Mutating a nanobody against YhcF

The target is YhcF, a bacterial DNA-binding transcriptional regulator of the GntR family.

Target sequence: MEFKDKHSIYIQIADRVCEKILQGIFKEEDKIPSTREMAIELEVNPNTVIRTYEYLEQKEIIYNRRGIGYFIAANARQKVMETLQDPFLENTLPEIFKTILLLEIDFKEVTARFEKFRVEFQNETKKNS

Starting nanobody, numbered sequentially along the chain: EVQLQASGGGFVQPGGSLRLSCAASGSTFSDYNFGWFRQAPGKEREFVSAIIVGLFGWSYYADSVKGRFTISRDNSKNTVYLQMNSLRAEDTATYYCAPVKLENLTPRGGYWGQGTQVTVSS

In silico complex, binder last:
Amino acid sequence: MEFKDKHSIYIQIADRVCEKILQGIFKEEDKIPSTREMAIELEVNPNTVIRTYEYLEQKEIIYNRRGIGYFIAANARQKVMETLQDPFLENTLPEIFKTILLLEIDFKEVTARFEKFRVEFQNETKKNS
Amino acid sequence: EVQLQASGGGFVQPGGSLRLSCAASGSTFSDYNFGWFRQAPGKEREFVSAIIVGLFGWSYYADSVKGRFTISRDNSKNTVYLQMNSLRAEDTATYYCAPVKLENLTPRGGYWGQGTQVTVSS
């Protein structure tokens, strides 16, 4: 089954790696799985992982040590923020704001829901550490 | 390995709503992509929806359910949900959840979970 709006697989794998960096699961200078190991773990074509790692390396999120493997870059968290934060704030969030305004949702309700979500999210990340 | 338990099915009139739950046990729930599948009597099991691990957590839907169904996950409860709105008779089926492969959104390793029956009757 093919989905016309499905994001490319290499971007989806990159999104997964970036999430683990932001969560602190992948730390600066950690060795990450080889392209072959990652492809086996995720059950994807190895060439797709190669493209993923090339993308992440171009963004300076990971780096390669020739003959050894790939590692989380110094300042990887900051590089992930630079890569992903601005597009979210400029593209995704305005569409949410438009919906909030058109549905006349009180922003106090949004804030309360965010605080509840934040507490639950912090508990989830502590269980996983 | 993950053990799955689907629930929340029932009888509903056309236009009604149901929320299905798929509770997972095991240590790696947050690492799995999940999908919902359904099987009506005499038909093959078909894809309904999937949710992908990641910061953006992309979701995908079969054309027949887009705009009516919403998949979500709550990692703190090890649970995947399917909110089904504007239900139709053709949504009548046994619903299953499973971990899915990233490339084609098909079930991994044959883990289906227990199904839950949804019956939409006029």

All structures and binding outcomes here are computed, and none has been checked by experiment.

Trial 1. Upon changing the binder's Ile52 to Val and Leu55 to Val, both in CDR2, the complex is predicted to form more readily. Position 52 only grazes the target's Gln12, before and after. Position 55 keeps its backbone hydrogen bond to the target's Asp15, but where leucine packs on Leu22 alone, valine also nestles against Cys18, Glu19 and Leu84. The binder's Gly57 gains a backbone bond to Asp15 too. The shorter side chain may let the loop sit closer to these helices, though the two mutations aren't separated. We carry both forward as the reference.

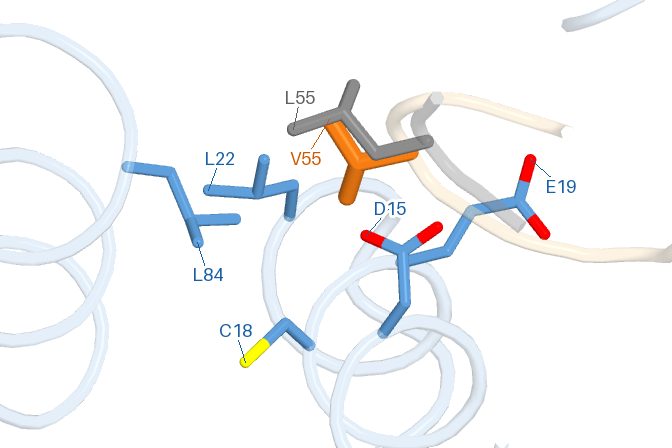
Leu55 to Val beside the target's Asp15, Cys18, Glu19, Leu22 and Leu84, with the old side chain gray, the new one orange and target residues blue. Each close-up shows one of several predicted models, with close polar atoms joined by dashes; the text goes by what most predictions agree on, which may be fewer bonds.

Trial 2. Still in CDR2, Val53 to Pro with Trp58 to Arg greatly weakens predicted binding. The variant has no reliable placement on the target, so we can only reason from the old contacts. Val53 packs on the target's Arg16, while Trp58 lies across His7, Ile11, Gln12 and Asp15 and hydrogen-bonds to His7. Arginine probably replaces that broad ring poorly, and proline may distort the loop. We keep the reference.

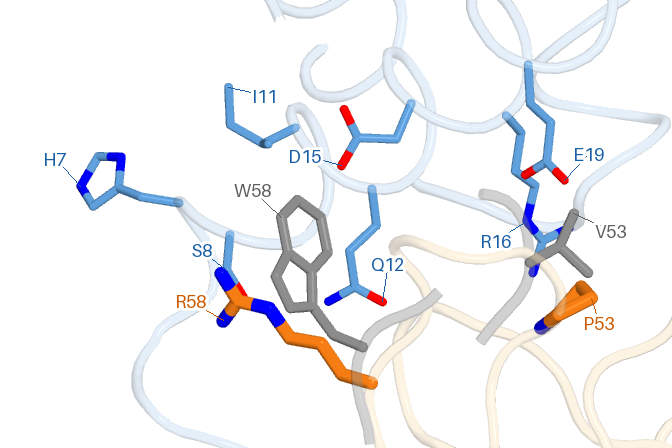
Trp58 to Arg and Val53 to Pro, near the target's His7, Ile11, Gln12, Asp15 and Arg16.

Trial 3. The way I see it, Trp58 to Phe with Leu102 to Asn is a large loss for predicted binding, and the binder's position becomes uncertain. In the reference, Leu102 of CDR3 packs among the target's Ile9, Gln12, Ile13 and Val44, with a backbone hydrogen bond to Lys6. That patch is mostly hydrophobic, so a polar amide looks ill suited to it. Phenylalanine, meanwhile, is smaller than tryptophan and lacks its ring NH. Either could be responsible.

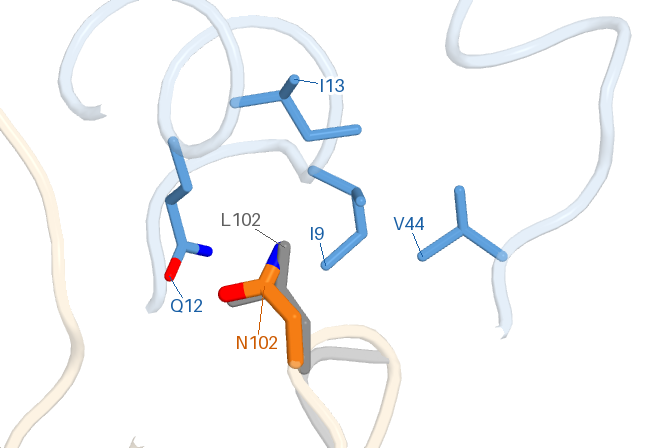
Leu102 to Asn, overlaid on the reference pose, with the target's Ile9, Gln12, Ile13 and Val44.

Trial 4. Combining Asp31 to Leu with Glu103 to Arg severely compromises predicted affinity, leaving no trustworthy model of the complex. Asp31, in CDR1, makes a salt bridge with the target's Lys20 and a backbone hydrogen bond to Arg16. Glu103, in CDR3, packs on the target's Ile9 and Val44 and bonds to the backbone of Asn45. Leucine cannot make a salt bridge, and arginine reverses a charge, so both are plausible causes.

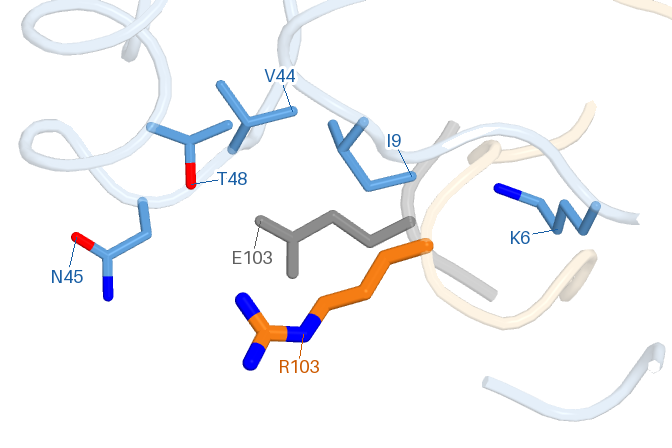
Glu103 to Arg, overlaid on the reference pose, near the target's Lys6, Ile9, Val44 and Asn45.

Trial 5. Here's my read on Gly57 to Lys with Glu103 to Tyr: probably a big loss in predicted affinity. No dependable pose emerges. The binder's Gly57 is close enough to bond to the target's Asp15 through its backbone. Lysine might seem a natural partner for that acid, but adding a side chain could disturb the loop. Tyrosine also puts a bulky ring where Glu103 meets the target's Asn45 backbone.

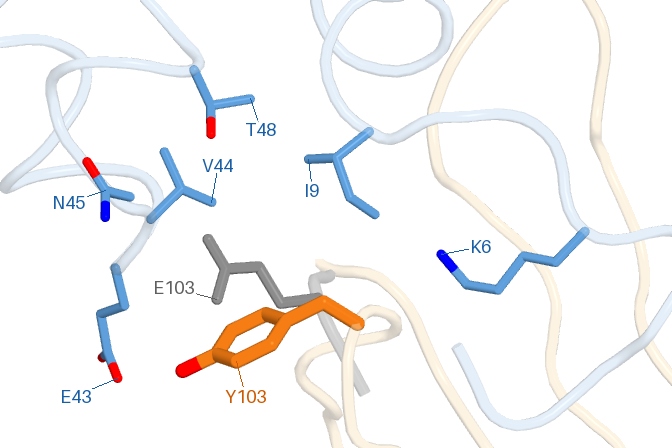
Glu103 to Tyr, overlaid on the reference pose, near the target's Ile9, Val44 and Asn45.

Trial 6. With Gly54 to Thr and Trp58 to Tyr, the modelled complex forms far less readily, and its geometry is in doubt. The binder's Gly54 makes a backbone hydrogen bond to the target's Glu19. Glycine can adopt backbone angles that a branched threonine resists, which may matter here. Tyrosine keeps an aromatic ring at 58, but may not cover the target's His7 and Ile11 as tryptophan does.

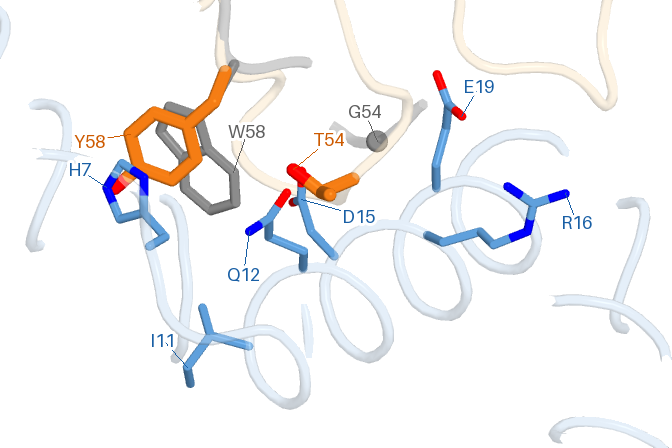
Trp58 to Tyr and Gly54 to Thr, overlaid on the reference pose, with the target's His7, Ile11, Gln12, Asp15 and Glu19.

Trial 7. At neighboring CDR2 positions, Gly54 to Asn and Val55 to Leu sharply weaken predicted binding. The model cannot place this variant with any certainty. Returning to leucine may give up valine's packing on the target's Cys18, Glu19 and Leu84. But the starting design has Leu55 and still docks, so I suspect the loss of glycine beside the target's Glu19 contributes.

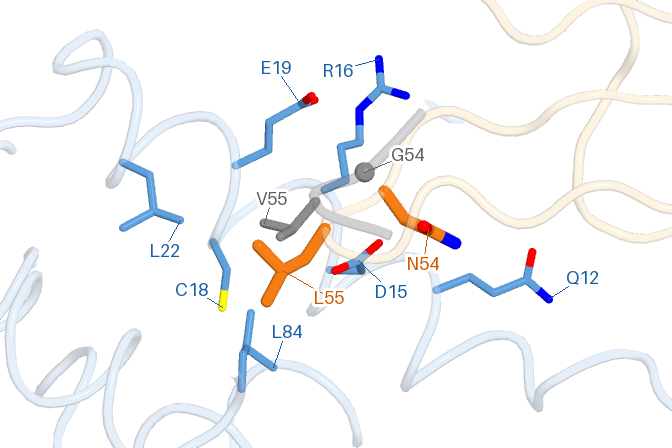
Val55 to Leu and Gly54 to Asn, overlaid on the reference pose, with the target's Asp15, Cys18, Glu19, Leu22 and Leu84.

Trial 8. To my eye, Trp58 to Phe with Leu102 to Ile is a heavy loss for predicted binding, with no credible docked structure. Both mutations are conservative. Isoleucine keeps a hydrophobic group for the target's Ile9, Ile13 and Val44, although it branches closer to the backbone. Since trial 3 shares Phe58, suspicion falls on shrinking the ring that covers the target's His7 and Ile11, but both trials also alter position 102.

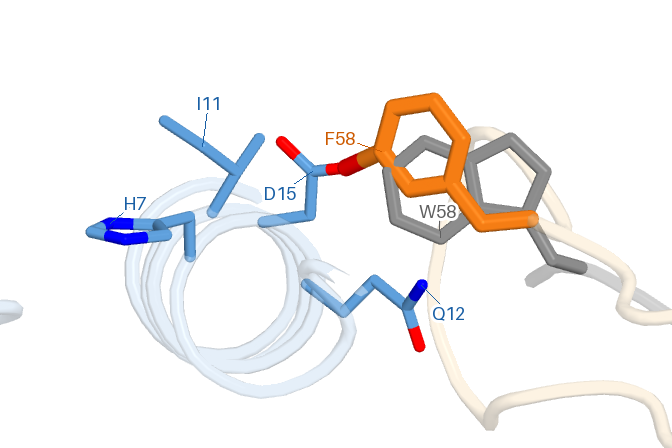
Trp58 to Phe beside the target's His7, Ile11, Gln12 and Asp15.

Trial 9. The CDR3 mutations Leu102 to Tyr and Leu105 to Ala boost predicted affinity. Tyrosine keeps the packing on the target's Ile9, Gln12, Ile13 and Val44, extends it to Leu42, and hydrogen-bonds to Arg16, while the backbone bond to Lys6 goes. A ring with a polar tip seems to suit a hydrophobic patch bordered by arginine. Ala105 gives up leucine's packing on the target's Phe3 and Lys6 and makes no lasting contact.

The rest of the interface adjusts. The binder's Tyr60 now packs on the target's Gln12, its Lys101 packs on Glu43, and its Ser76 makes a backbone bond to Lys127. The binder's Trp58 and Tyr60 lose their hydrogen bonds to the target's His7, and Val53 eases off Arg16. Tyrosine is the tempting explanation, but the gain belongs to the pair, which we carry into the new reference.

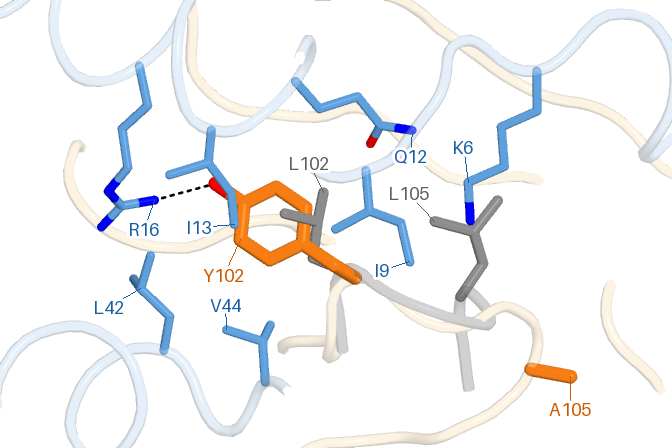
Leu102 to Tyr and Leu105 to Ala, with the target's Lys6, Ile9, Gln12, Ile13, Arg16, Leu42 and Val44.

Trial 10. My read on Tyr102 to Phe with Arg108 to His: probably a steep drop in predicted affinity. The pose is no longer reliable. Phenylalanine lacks the hydroxyl that can bond to the target's Arg16. The binder's Arg108 makes a salt bridge with the target's Glu43 and bonds to the backbone of Glu41, and a shorter, mostly neutral histidine is unlikely to do both. CDR3 may thus lose two polar anchors at once.

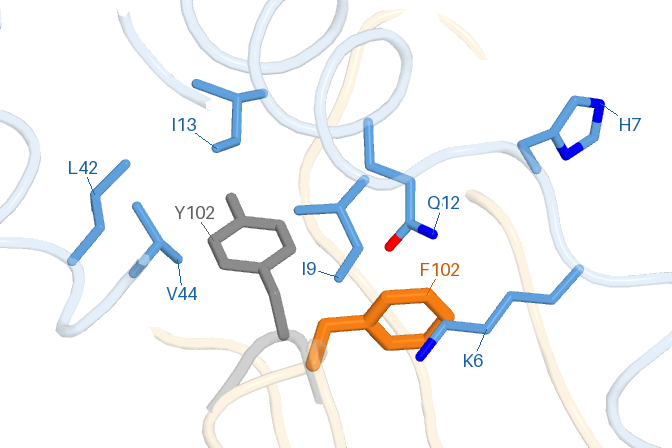
Tyr102 to Phe, overlaid on the reference pose, with the target's Ile9, Gln12, Ile13, Leu42 and Val44.

Trial 11. Upon changing Asp31 to Tyr and Glu103 to Met, the complex is expected to form much less readily. Tyr31 keeps the backbone bond to the target's Arg16 and adds hydrogen bonds to Glu41, but the salt bridge with Lys20 is gone. Met103 packs on the target's Ile9, just as glutamate does in this reference. Farther away, the binder's Ser76 lets go of the target's Glu124 and Lys127. The new hydrogen bonds apparently fail to make up for these losses.

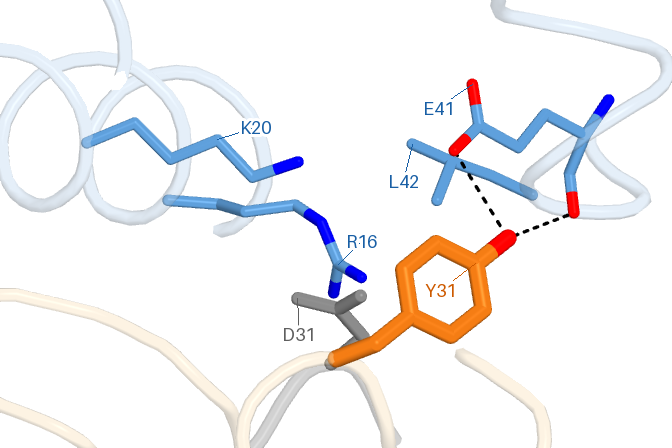
Asp31 to Tyr among the target's Arg16, Lys20, Glu41 and Leu42.

Trial 12. Asp31 to Phe in CDR1, with Asn104 to Gln in CDR3, markedly weakens modelled binding. Phe31 packs extensively on the target's Arg16, Val17, Lys20, Phe26, Met38 and Leu42, at the cost of the salt bridge. Position 104 goes from brushing the target's Lys6 to brushing its first residues. The binder's Ser30 and Tyr32 gain backbone bonds to the target's Arg16, but its Phe56 loses packing on Asp15, Gly57 loses its bond there, and Trp58 leaves Ile11. I infer that burying the ring pulls CDR2 out of place.

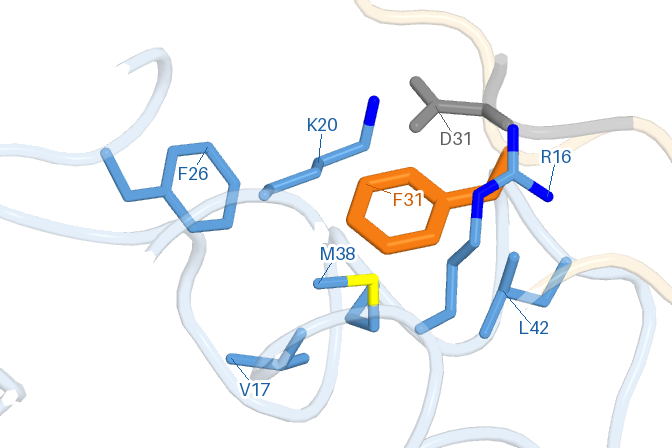
Asp31 to Phe, with the old binder overlaid on the new pose, among the target's Arg16, Val17, Lys20, Phe26, Met38 and Leu42.

Trial 13. As I see it, Tyr102 to Asp with Glu103 to Asp is a major loss for predicted binding, and the model settles on no convincing arrangement. Aspartate at 102 might in principle pair with the target's Arg16, but it puts a short, charged group where a ring covers Ile9, Ile13, Leu42 and Val44. Burying a charge there is probably costly. Shortening the binder's Glu103 may also reduce its packing on the target's Ile9.

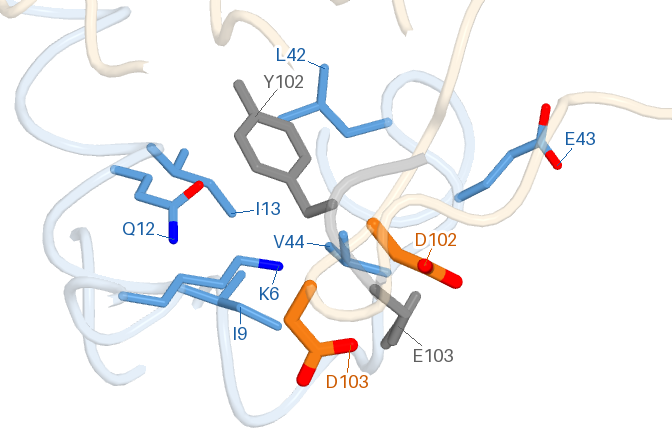
Tyr102 to Asp and Glu103 to Asp, overlaid on the reference pose, with the target's Ile9, Gln12, Ile13, Leu42 and Val44.

Trial 14. The Val53 to Gln and Gly54 to Lys mutations badly compromise predicted affinity, and where the binder sits is unclear. In the current reference, both positions make only glancing contact with the target around Asp15, Arg16 and Glu19, so lost contacts don't explain the result. Longer side chains may crowd the helix, or the loop may need glycine at 54, which would fit trials 6 and 7.

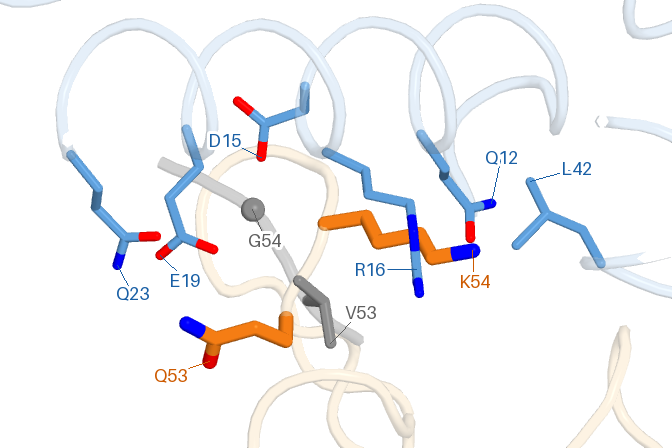
Val53 to Gln and Gly54 to Lys, overlaid on the reference pose, near the target's Gln12, Asp15, Arg16 and Glu19.

Trial 15. Here's how I read Asp31 to Trp with Asn33 to Trp: probably much lower predicted affinity. Trp31 trades the salt bridge for the same target patch that Phe31 occupies in trial 12. Position 33 goes from skimming the target's Arg16 to packing on Gln12. The binder's Ser30 gains bonds to the target's Arg16 and Lys20, and its Val53 packs on Arg16 again. Yet its Val55 leaves the target's Leu22, and Phe56 and Gly57 again lose contacts with Asp15. Extra bulk in CDR1 seems to come at CDR2's expense.

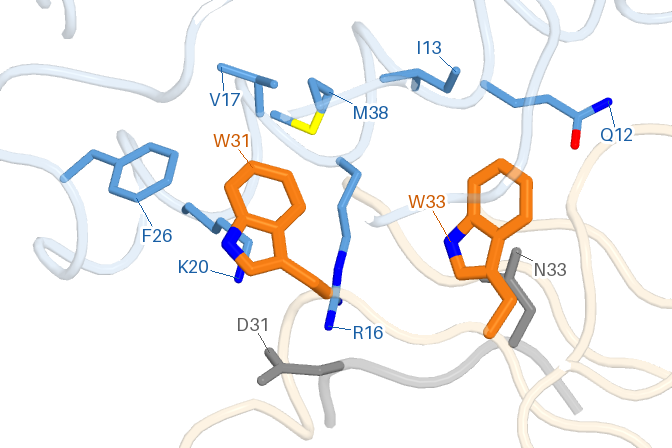
Asp31 to Trp and Asn33 to Trp, with the target's Gln12, Arg16, Val17, Lys20, Phe26 and Met38.

Trial 16. After Tyr102 to Val and Arg108 to Glu, the complex is predicted to form far less readily, with no firm pose to inspect. Valine is hydrophobic, but probably too short to reach the target's Leu42, and its side chain cannot hydrogen-bond to Arg16. Glutamate at 108 would face the target's Glu43, turning a salt bridge into likely repulsion.

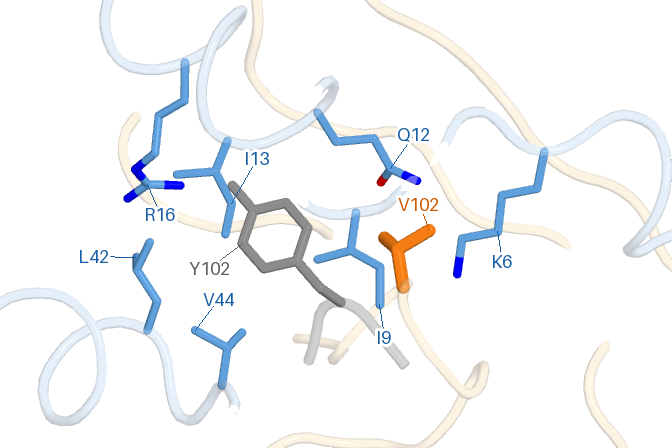
Tyr102 to Val, overlaid on the reference pose, with the target's Ile9, Ile13, Arg16, Leu42 and Val44.

Trial 17. Back in CDR2, Val52 to Asp with Trp58 to Ser strongly weakens computed binding, and the docking is unresolved. Serine can offer little of tryptophan's packing on the target's His7, Ile11, Gln12 and Asp15. Val52 hardly meets the target's Gln12, but a charge there could upset the loop or repel Asp15.

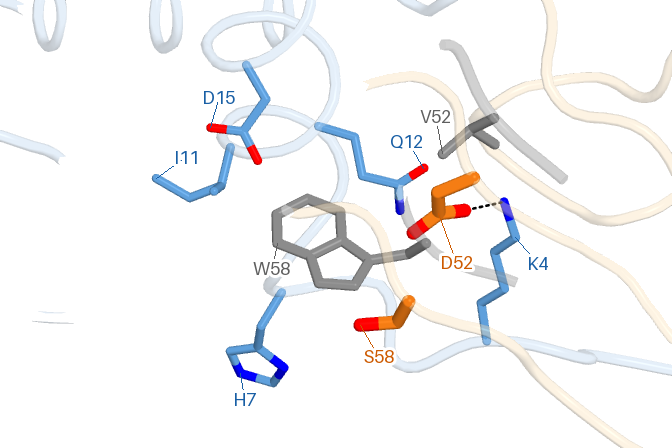
Trp58 to Ser and Val52 to Asp, near the target's His7, Ile11, Gln12 and Asp15.

Trial 18. In my view, Val53 to Ser with Val55 to Leu is a large loss for predicted binding. Ser53 turns a light contact into a hydrogen bond with the target's Arg16, while the binder's Tyr102 loses its own bond to that arginine. Leu55 keeps the target's Asp15, Glu19 and Leu22 but misses Cys18 and Leu84. The binder's Gly54 regains its bond to the target's Glu19, and its Ser76 loses the one to Lys127. Serine may compete with tyrosine, and leucine again appears to fit less snugly than valine.

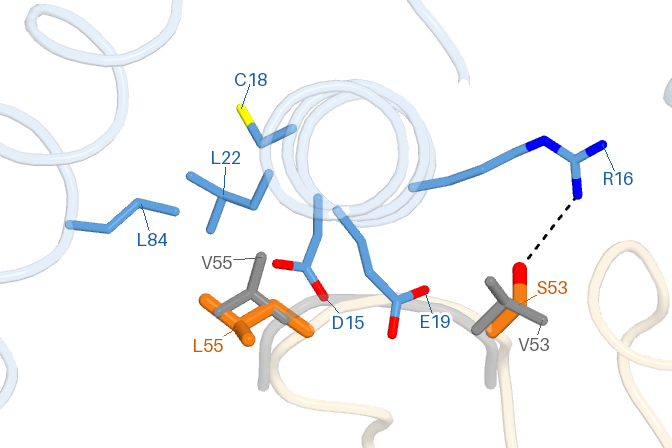
Val55 to Leu and Val53 to Ser, with the target's Asp15, Arg16, Cys18, Glu19, Leu22 and Leu84.

The best design overall is the reference from trial 9, carrying Ile52 to Val, Leu55 to Val, Leu102 to Tyr and Leu105 to Ala. It is predicted to bind far better than the starting nanobody, and its interface is modelled with confidence.

Final sequence: EVQLQASGGGFVQPGGSLRLSCAASGSTFSDYNFGWFRQAPGKEREFVSAIVVGVFGWSYYADSVKGRFTISRDNSKNTVYLQMNSLRAEDTATYYCAPVKYENATPRGGYWGQGTQVTVSS

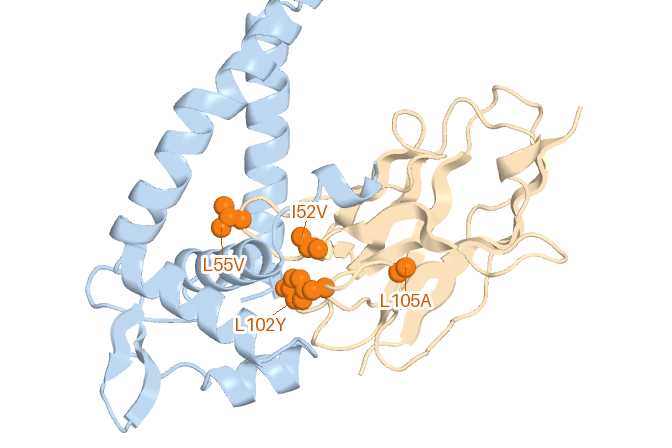
The final complex, with the target pale blue, the binder pale orange and the side chains that differ from the start as orange spheres.

So what does YhcF want from a binder? Because the mutations come in pairs, each preference is an inference. In CDR2, the predictions favor a compact loop whose backbone at 55 through 57 bonds to the target's Asp15. That means glycine at the binder's 54 and 57, valine at 55 against the target's Cys18, Leu22 and Leu84, phenylalanine at 56 against Leu84 and Phe88, and tryptophan at 58 across His7, Ile11 and Gln12.

In CDR3, they favor tyrosine at 102, covering the target's Ile9, Ile13, Leu42 and Val44 while bonding to Arg16, and positive charges at the binder's 101 and 108 facing the target's Glu43. A large side chain at 105 appears dispensable. In CDR1, they favor aspartate at 31, paired with the target's Lys20. The framework adds contacts that no trial mutates: the binder's Tyr60 meets the target's Lys6 and Gln12, its Lys66 pairs with Asp5, and its Asn75 and Ser76 rest on Glu124.

The predictions argue against replacing the binder's Trp58 or those glycines, putting small polar residues at 102, or removing the positive charge at 108. They also disfavor aromatic rings at 31, which make new local contacts while established ones elsewhere slip away.